The target is 2-iminobutanoate/2-iminopropanoate deaminase.

Target sequence: MADSQHDSHLPRTENPATLSKPGGHYSHVAVANGFVFVSGQLPITPQGDKLSEASFEVQAEQVLANVQAALKGAGSSVAQLVQVRVYIVDVEHWMSFNQIYARWAGEARPARAVVPVPQLHYGFRIEVEATALVAAR

Starting binder sequence: SLPRKLSKEEAVEKLRRKVERALREIEEKGEVKDPERMEKLREHAKENLEEFIKIIREHDLEFAVVYFKDSEGKAFYVLFSAYETPEDQ

Predicted complex (target, then binder):
Amino acid sequence: MADSQHDSHLPRTENPATLSKPGGHYSHVAVANGFVFVSGQLPITPQGDKLSEASFEVQAEQVLANVQAALKGAGSSVAQLVQVRVYIVDVEHWMSFNQIYARWAGEARPARAVVPVPQLHYGFRIEVEATALVAAR
Amino acid sequence: SLPRKLSKEEAVEKLRRKVERALREIEEKGEVKDPERMEKLREHAKENLEEFIKIIREHDLEFAVVYFKDSEGKAFYVLFSAYETPEDQ
Repeated sequence: MADSQHDSHLPRTENPATLSKPGGHYSHVAVANGFVFVSGQLPITPQGDKLSEASFEVQAEQVLANVQAALKGAGSSVAQLVQVRVYIVDVEHWMSFNQIYARWAGEARPARAVVPVPQLHYGFRIEVEATALVAAR
Repeated sequence: SLPRKLSKEEAVEKLRRKVERALREIEEKGEVKDPERMEKLREHAKENLEEFIKIIREHDLEFAVVYFKDSEGKAFYVLFSAYETPEDQ
């Protein structure tokens, strides 16, 4: 308790242990004002394996699992999503992404954008960022 | 009617069976022809699997791709779920 006085003005940041360490100067999760902000998740396994050579579908499944793990680690869930932004390389994957996403999201229907981009880091095919509510007490 | 959440040990046992099945299929289909390389792949897969099992045991992990790749580029994966799935039947 004695050494926490300067923390009251800062967002809470977290790196859930079920995610690999962040690859740069960021946290996987930031929490502020009742919201959870999930940094762009890449197709990287909990053990740190980069799935850039795997199919788009495998990459999408791992990315969404990473978002879910980040939400859970911050006291949130897929049901509490507010906004999801999806970045894909090659728009031909739109249909298969939507099928995977619908199974994953279930009844959740957050605001969503799916945006084609020229490239992603390490040759990944998909990245997802999200915002959610913190779970009610 | 809802998916049952497996105990950690049930989930670990399910994952071990999936990995063993995947390796057996690779061998039976001849995807790795050299027996010495096949044995190295099995050992690598076992080591990687044990690292992943530590994550399952230490945390409340619900889903992940468990990915295996040897030094010569052979790769395969299995899906981990903490819940009973139709594919388990």

All structures and binding outcomes here are computed predictions, not measurements.

## Mutant 1: F63Y

With F63Y, the predicted affinity of the binder stays about where it was. The mutation adds a hydroxyl to Phe63 in the binder's first strand. Neither version can be placed reliably on the target, so there are no contacts to compare. The starting design remains the baseline.

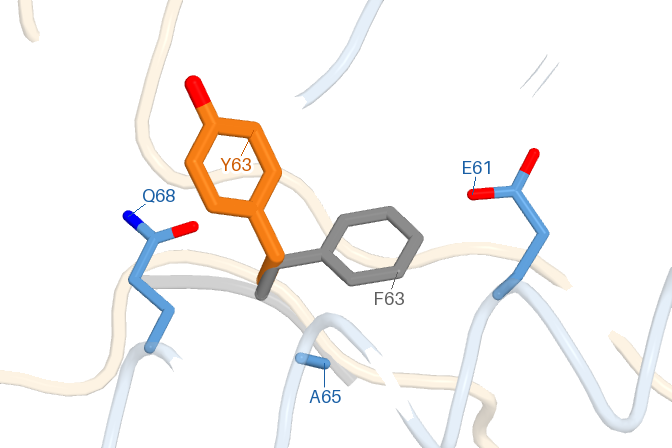
F63Y with target Glu61, Ala65 and Gln68; in close-ups, the old side chain is gray, the new one orange and target residues blue. Dashes in these pictures mark polar contacts in a single prediction; the text follows the consensus of the predictions, so the two can differ.

## Mutant 2: E51G

Judged against the baseline, E51G confers improved predicted binding. The binder now adopts a defined pose, in which Gly51, in its second helix, only grazes target Gln47. Since glycine has no side chain to offer, the gain probably comes from removing a glutamate whose bulk or charge hinders the approach to this target loop. E51G is carried forward.

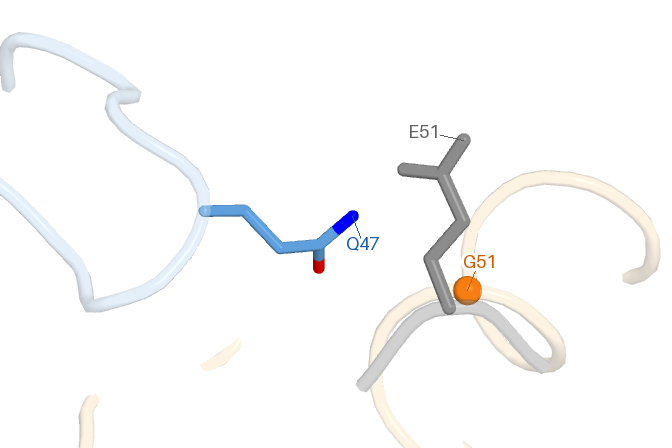
E51G beside target Gln47.

## Mutant 3: L61F

Set against the new baseline, L61F is predicted to bind far worse. Leu61, in a binder loop, rests against target Thr18 and Pro46, whereas the phenylalanine mutant has no dependable pose. A flat, rigid ring may be unable to reproduce the fit of leucine. Leu61 stays.

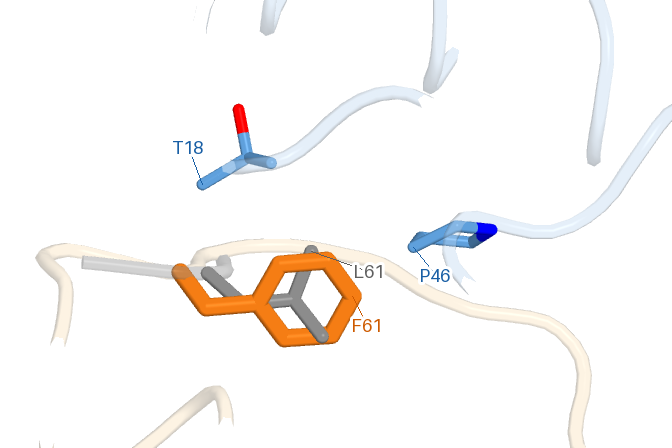
L61F with target Thr18 and Pro46.

## Mutant 4: A64L

If the binder takes on A64L, its engagement with the target is expected to be severely impaired. The methyl group of Ala64, in the binder's first strand, lies against target Pro46. With leucine, the binding mode becomes uncertain, leaving no contacts to explain the loss. Alanine is retained.

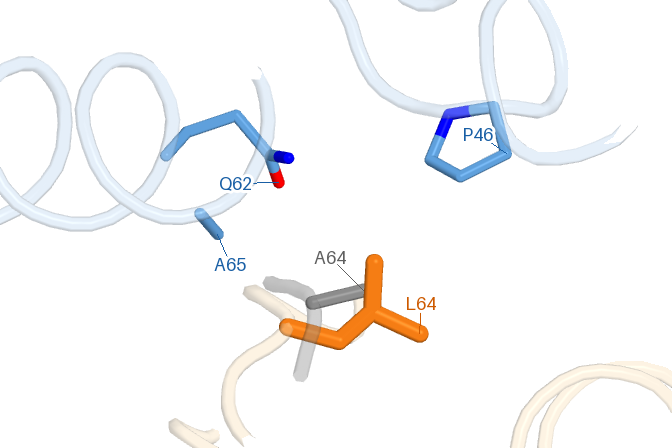
A64L with target Pro46, Gln62 and Ala65.

## Mutant 5: V65I

Mutant V65I shows essentially no change in computed affinity. At this first-strand position, both residues contact target Leu51, Val58 and Gln62 and form a backbone hydrogen bond to Gln62, as suits two similar β-branched side chains. Elsewhere, the binder gains contacts with target Gln47 and Asp49, but its Lys69 loses a salt bridge to target Glu53. The baseline keeps Val65.

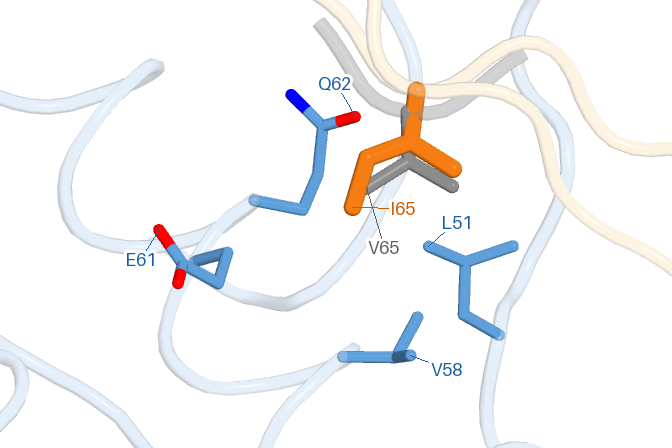
V65I with target Leu51, Val58, Glu61 and Gln62.

## Mutant 6: L61V

With L61V, modelled affinity falls. Where the baseline sets Leu61 against target Thr18 and Pro46, the mutant cannot be positioned with confidence. Valine is shorter and may not reach both residues. Because the larger phenylalanine also fares poorly, shape seems to matter here beyond hydrophobicity alone, and leucine is kept.

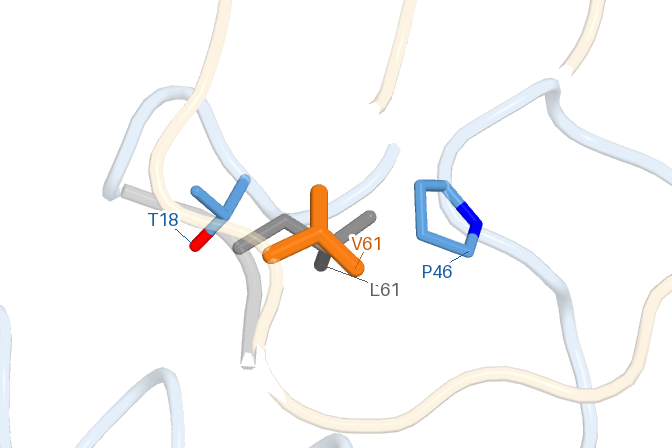
L61V with target Thr18 and Pro46.

## Mutant 7: N48K

Relative to the baseline, N48K confers stronger predicted binding. Asn48, in the binder's second helix, hydrogen-bonds to target Gln47. Lys48 lies against Gln47, makes a backbone hydrogen bond to it and adds a salt bridge with target Asp49. Pairing a long, positive side chain with that carboxylate plausibly explains the gain.

Binder His59, Glu62 and Tyr67 also pick up contacts with target Thr18, Gln68 and Asp49, respectively, while binder Phe52 leaves target Pro46. The baseline becomes E51G+N48K.

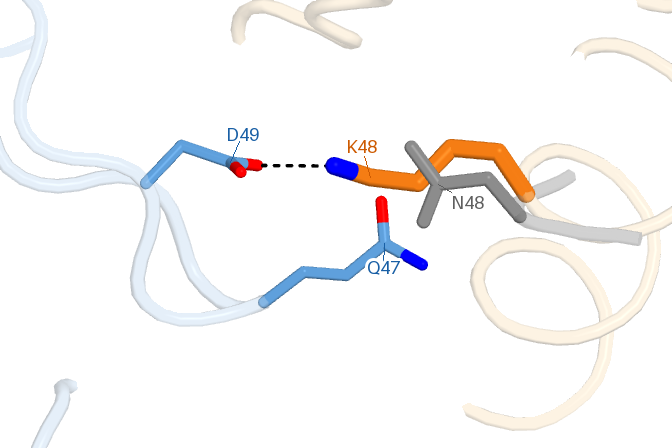
N48K beside target Gln47 and Asp49.

## Mutant 8: Y67M

In the computed comparison with the baseline, Y67M comes out better. Both side chains reach from the first strand to target Asp49 and Leu51, so the contact changes lie elsewhere. Binder Phe63 trades target Gln68 for Glu61 and Ala65, and binder Tyr77 gains target Leu51. Binder Lys48 and Glu62 lose packing against target Gln47 and Lys72, respectively. Flexible methionine may let the strands settle more comfortably than a rigid ring does. Y67M joins the baseline.

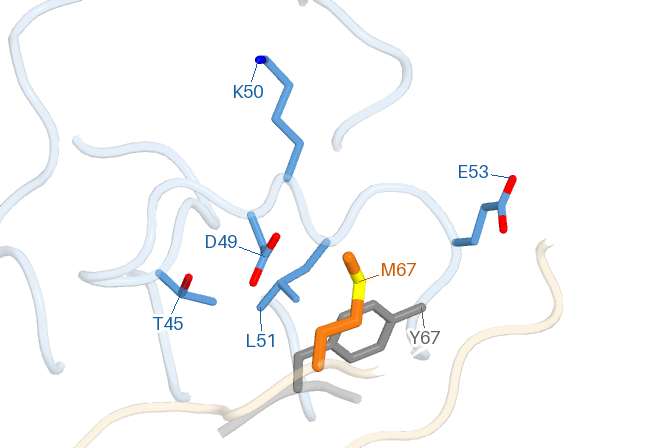
Y67M with target Thr45, Asp49, Lys50, Leu51 and Glu53.

## Mutant 9: I55L

If the binder takes on I55L, its predicted engagement is preserved. Ile55, in the binder's second helix, sits against target Pro46, whereas leucine only brushes target Ala17, Pro46 and Gln47. Binder Phe52 comes into contact with Pro46, which may make up for the looser fit. Ile55 is retained.

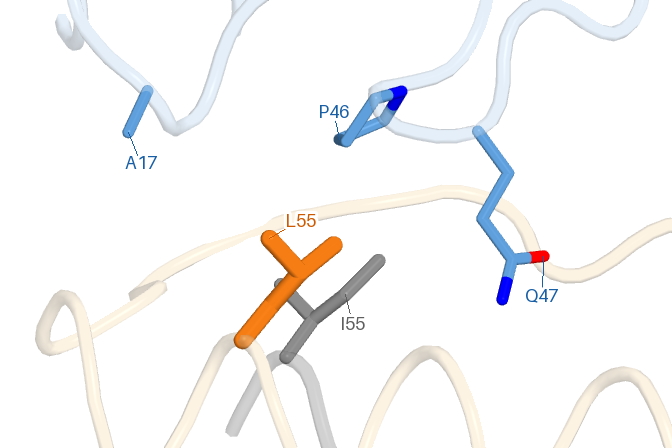
I55L with target Ala17, Pro46 and Gln47.

## Mutant 10: L79P

Mutant L79P, modelled against the target, shows no appreciable change in affinity. Leu79, in the binder's second strand, makes only glancing contact with target Val58, and proline has no persistent partner. Proline often disrupts strands, but here there appears to be little binding to lose. The baseline is unchanged.

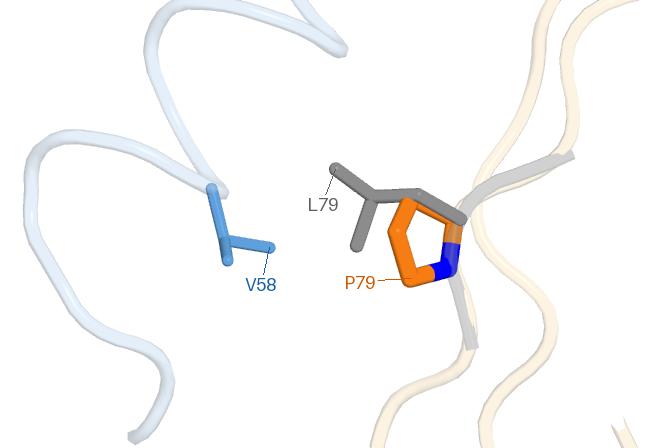
L79P beside target Val58.

## Mutant 11: Y77I

With Y77I, predicted affinity drops. Tyr77, in the binder's second strand, lies against target Leu51 and Ala54 and hydrogen-bonds to the Ala54 backbone. Isoleucine gives up these interactions for contact with target Val58, apparently a poor exchange. At target Pro46, binder Phe52 also replaces Ile55. The mutation is not kept.

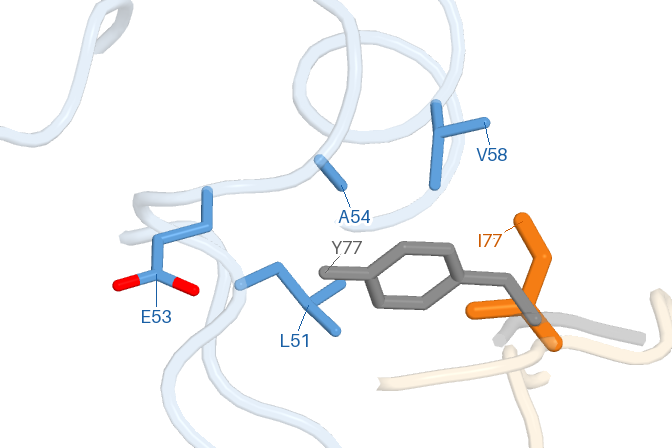
Y77I with target Leu51, Glu53, Ala54 and Val58.

## Mutant 12: K48Y

Judged against the baseline, K48Y confers greatly diminished predicted binding. Binder Lys48 provides a backbone hydrogen bond to target Gln47 and a salt bridge to Asp49; with tyrosine, no reliable pose emerges. The lost charge is probably only part of the cause, since neutral asparagine supports a pose in an earlier baseline. The bulky ring may also fit poorly against this target loop. Lys48 stays.

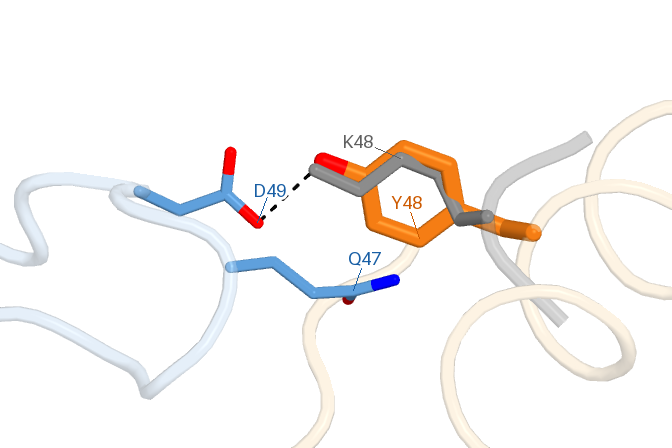
K48Y beside target Gln47 and Asp49.

## Mutant 13: Y77Q

Compared with the baseline, Y77Q is computed to bind worse. Like isoleucine, glutamine contacts target Val58 instead of Leu51 and Ala54, and despite its polarity it misses the backbone hydrogen bond. Binder Phe52 again replaces Ile55 at target Pro46, and new contacts from binder Phe63 and Val65 to target Gln62 do not compensate. Tyrosine is retained, its advantage probably being a broad ring combined with a well-placed hydroxyl.

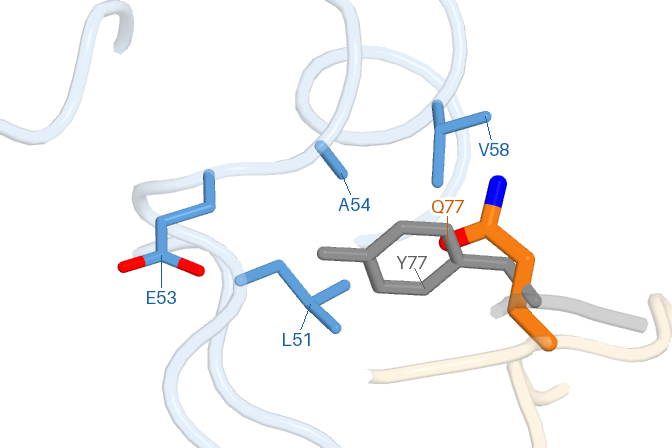
Y77Q with target Leu51, Glu53, Ala54 and Val58.

## Mutant 14: F52G

If the binder takes on F52G, its engagement with the target is expected to be enhanced. Phe52, in the binder's second helix, presses against target Gln47, which glycine scarcely reaches. Meanwhile, binder Phe63 and Val65 gain packing against target Gln62. Removing the ring may let the first strand seat better, suggesting that a side chain can touch the target without helping. F52G is carried forward.

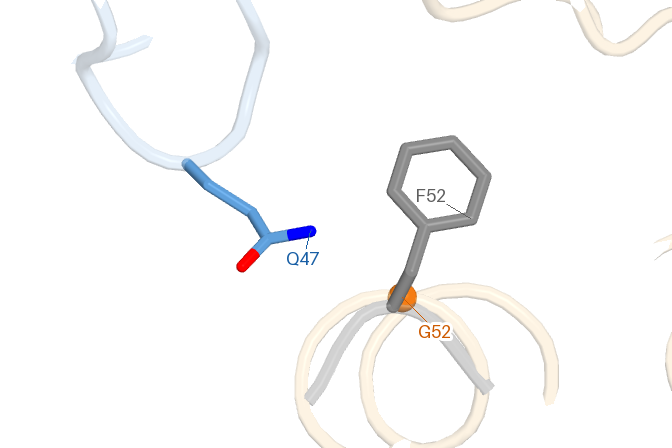
F52G beside target Gln47.

## Mutant 15: E62W

Mutant E62W shows a large loss in predicted affinity. Glu62, in a binder loop, hydrogen-bonds to target Gln68 and lies against target Lys72, forming a salt bridge. The tryptophan mutant has no well-defined placement. A bulky, uncharged indole is presumably a poor partner for this polar stretch of target helix, and Glu62 is kept.

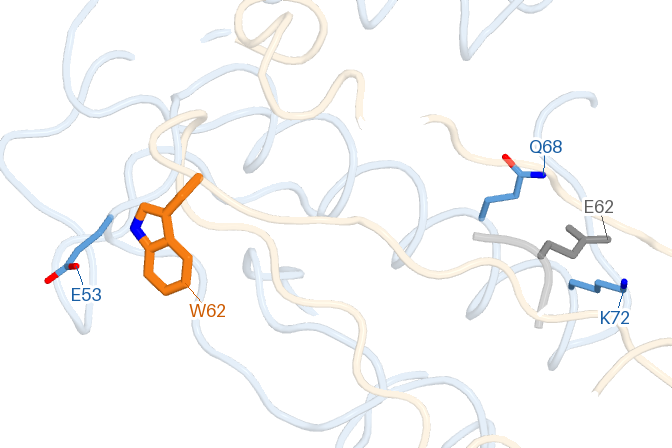
E62W laid onto the baseline's pose, with target Glu53, Gln68 and Lys72.

## Mutant 16: A64F

With A64F, computed affinity stays roughly level. Phenylalanine contacts target Pro46, as alanine does. Binder Ile55 gains target Gln47, and binder Asp60 gains a backbone hydrogen bond to target Lys72. In return, binder Glu62 loses its salt bridge, and binder His59 and Phe63 lose target Ala17 and Gln62, respectively. Tolerance of a ring argues against size alone as the explanation for A64L, although the baselines differ. Ala64 stays.

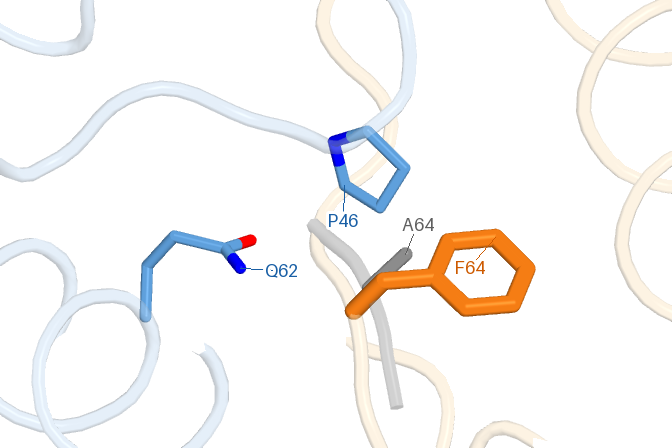
A64F with target Pro46 and Gln62.

## The final design

The best design, N48K+E51G+F52G+Y67M, has a confidently modelled interface and is predicted to bind far better than the start.

Final binder sequence: SLPRKLSKEEAVEKLRRKVERALREIEEKGEVKDPERMEKLREHAKEKLEGGIKIIREHDLEFAVVMFKDSEGKAFYVLFSAYETPEDQ

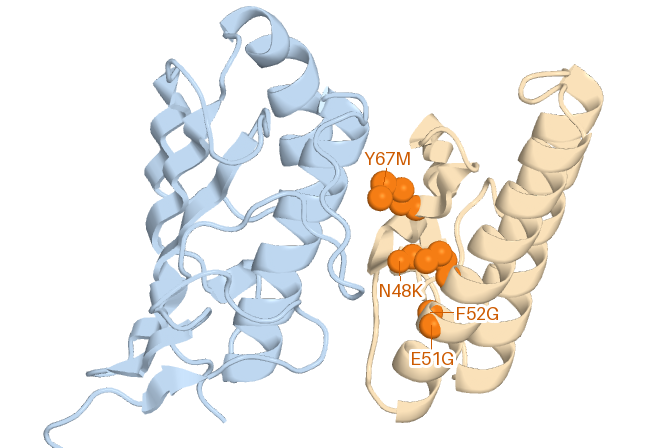
The final complex, with the target pale blue, the binder pale orange and side chains that differ from the start as orange spheres.

The predictions favor a largely hydrophobic binding face supported by complementary charges. Binder Ile55, Leu61 and Ala64 gather around target Pro46. Binder Phe63 and Val65 cover the target helix around Gln62, while binder Val65, Met67 and Tyr77 share target Leu51. Flexible methionine is preferred to tyrosine at binder position 67, whereas position 77 favors tyrosine, which also bonds to the backbone of target Ala54. The favored charges are a positive Lys48 facing target Asp49, and negative Asp60 and Glu62 facing target Lys72. Near target Gln47, glycine outperforms the original side chains at binder positions 51 and 52.

In the binder, the predictions disfavor tyrosine at 48, phenylalanine or valine at 61, tryptophan at 62, leucine at 64, and isoleucine or glutamine at 77. I55L, A64F, V65I and L79P are tolerated but offer no predicted gain.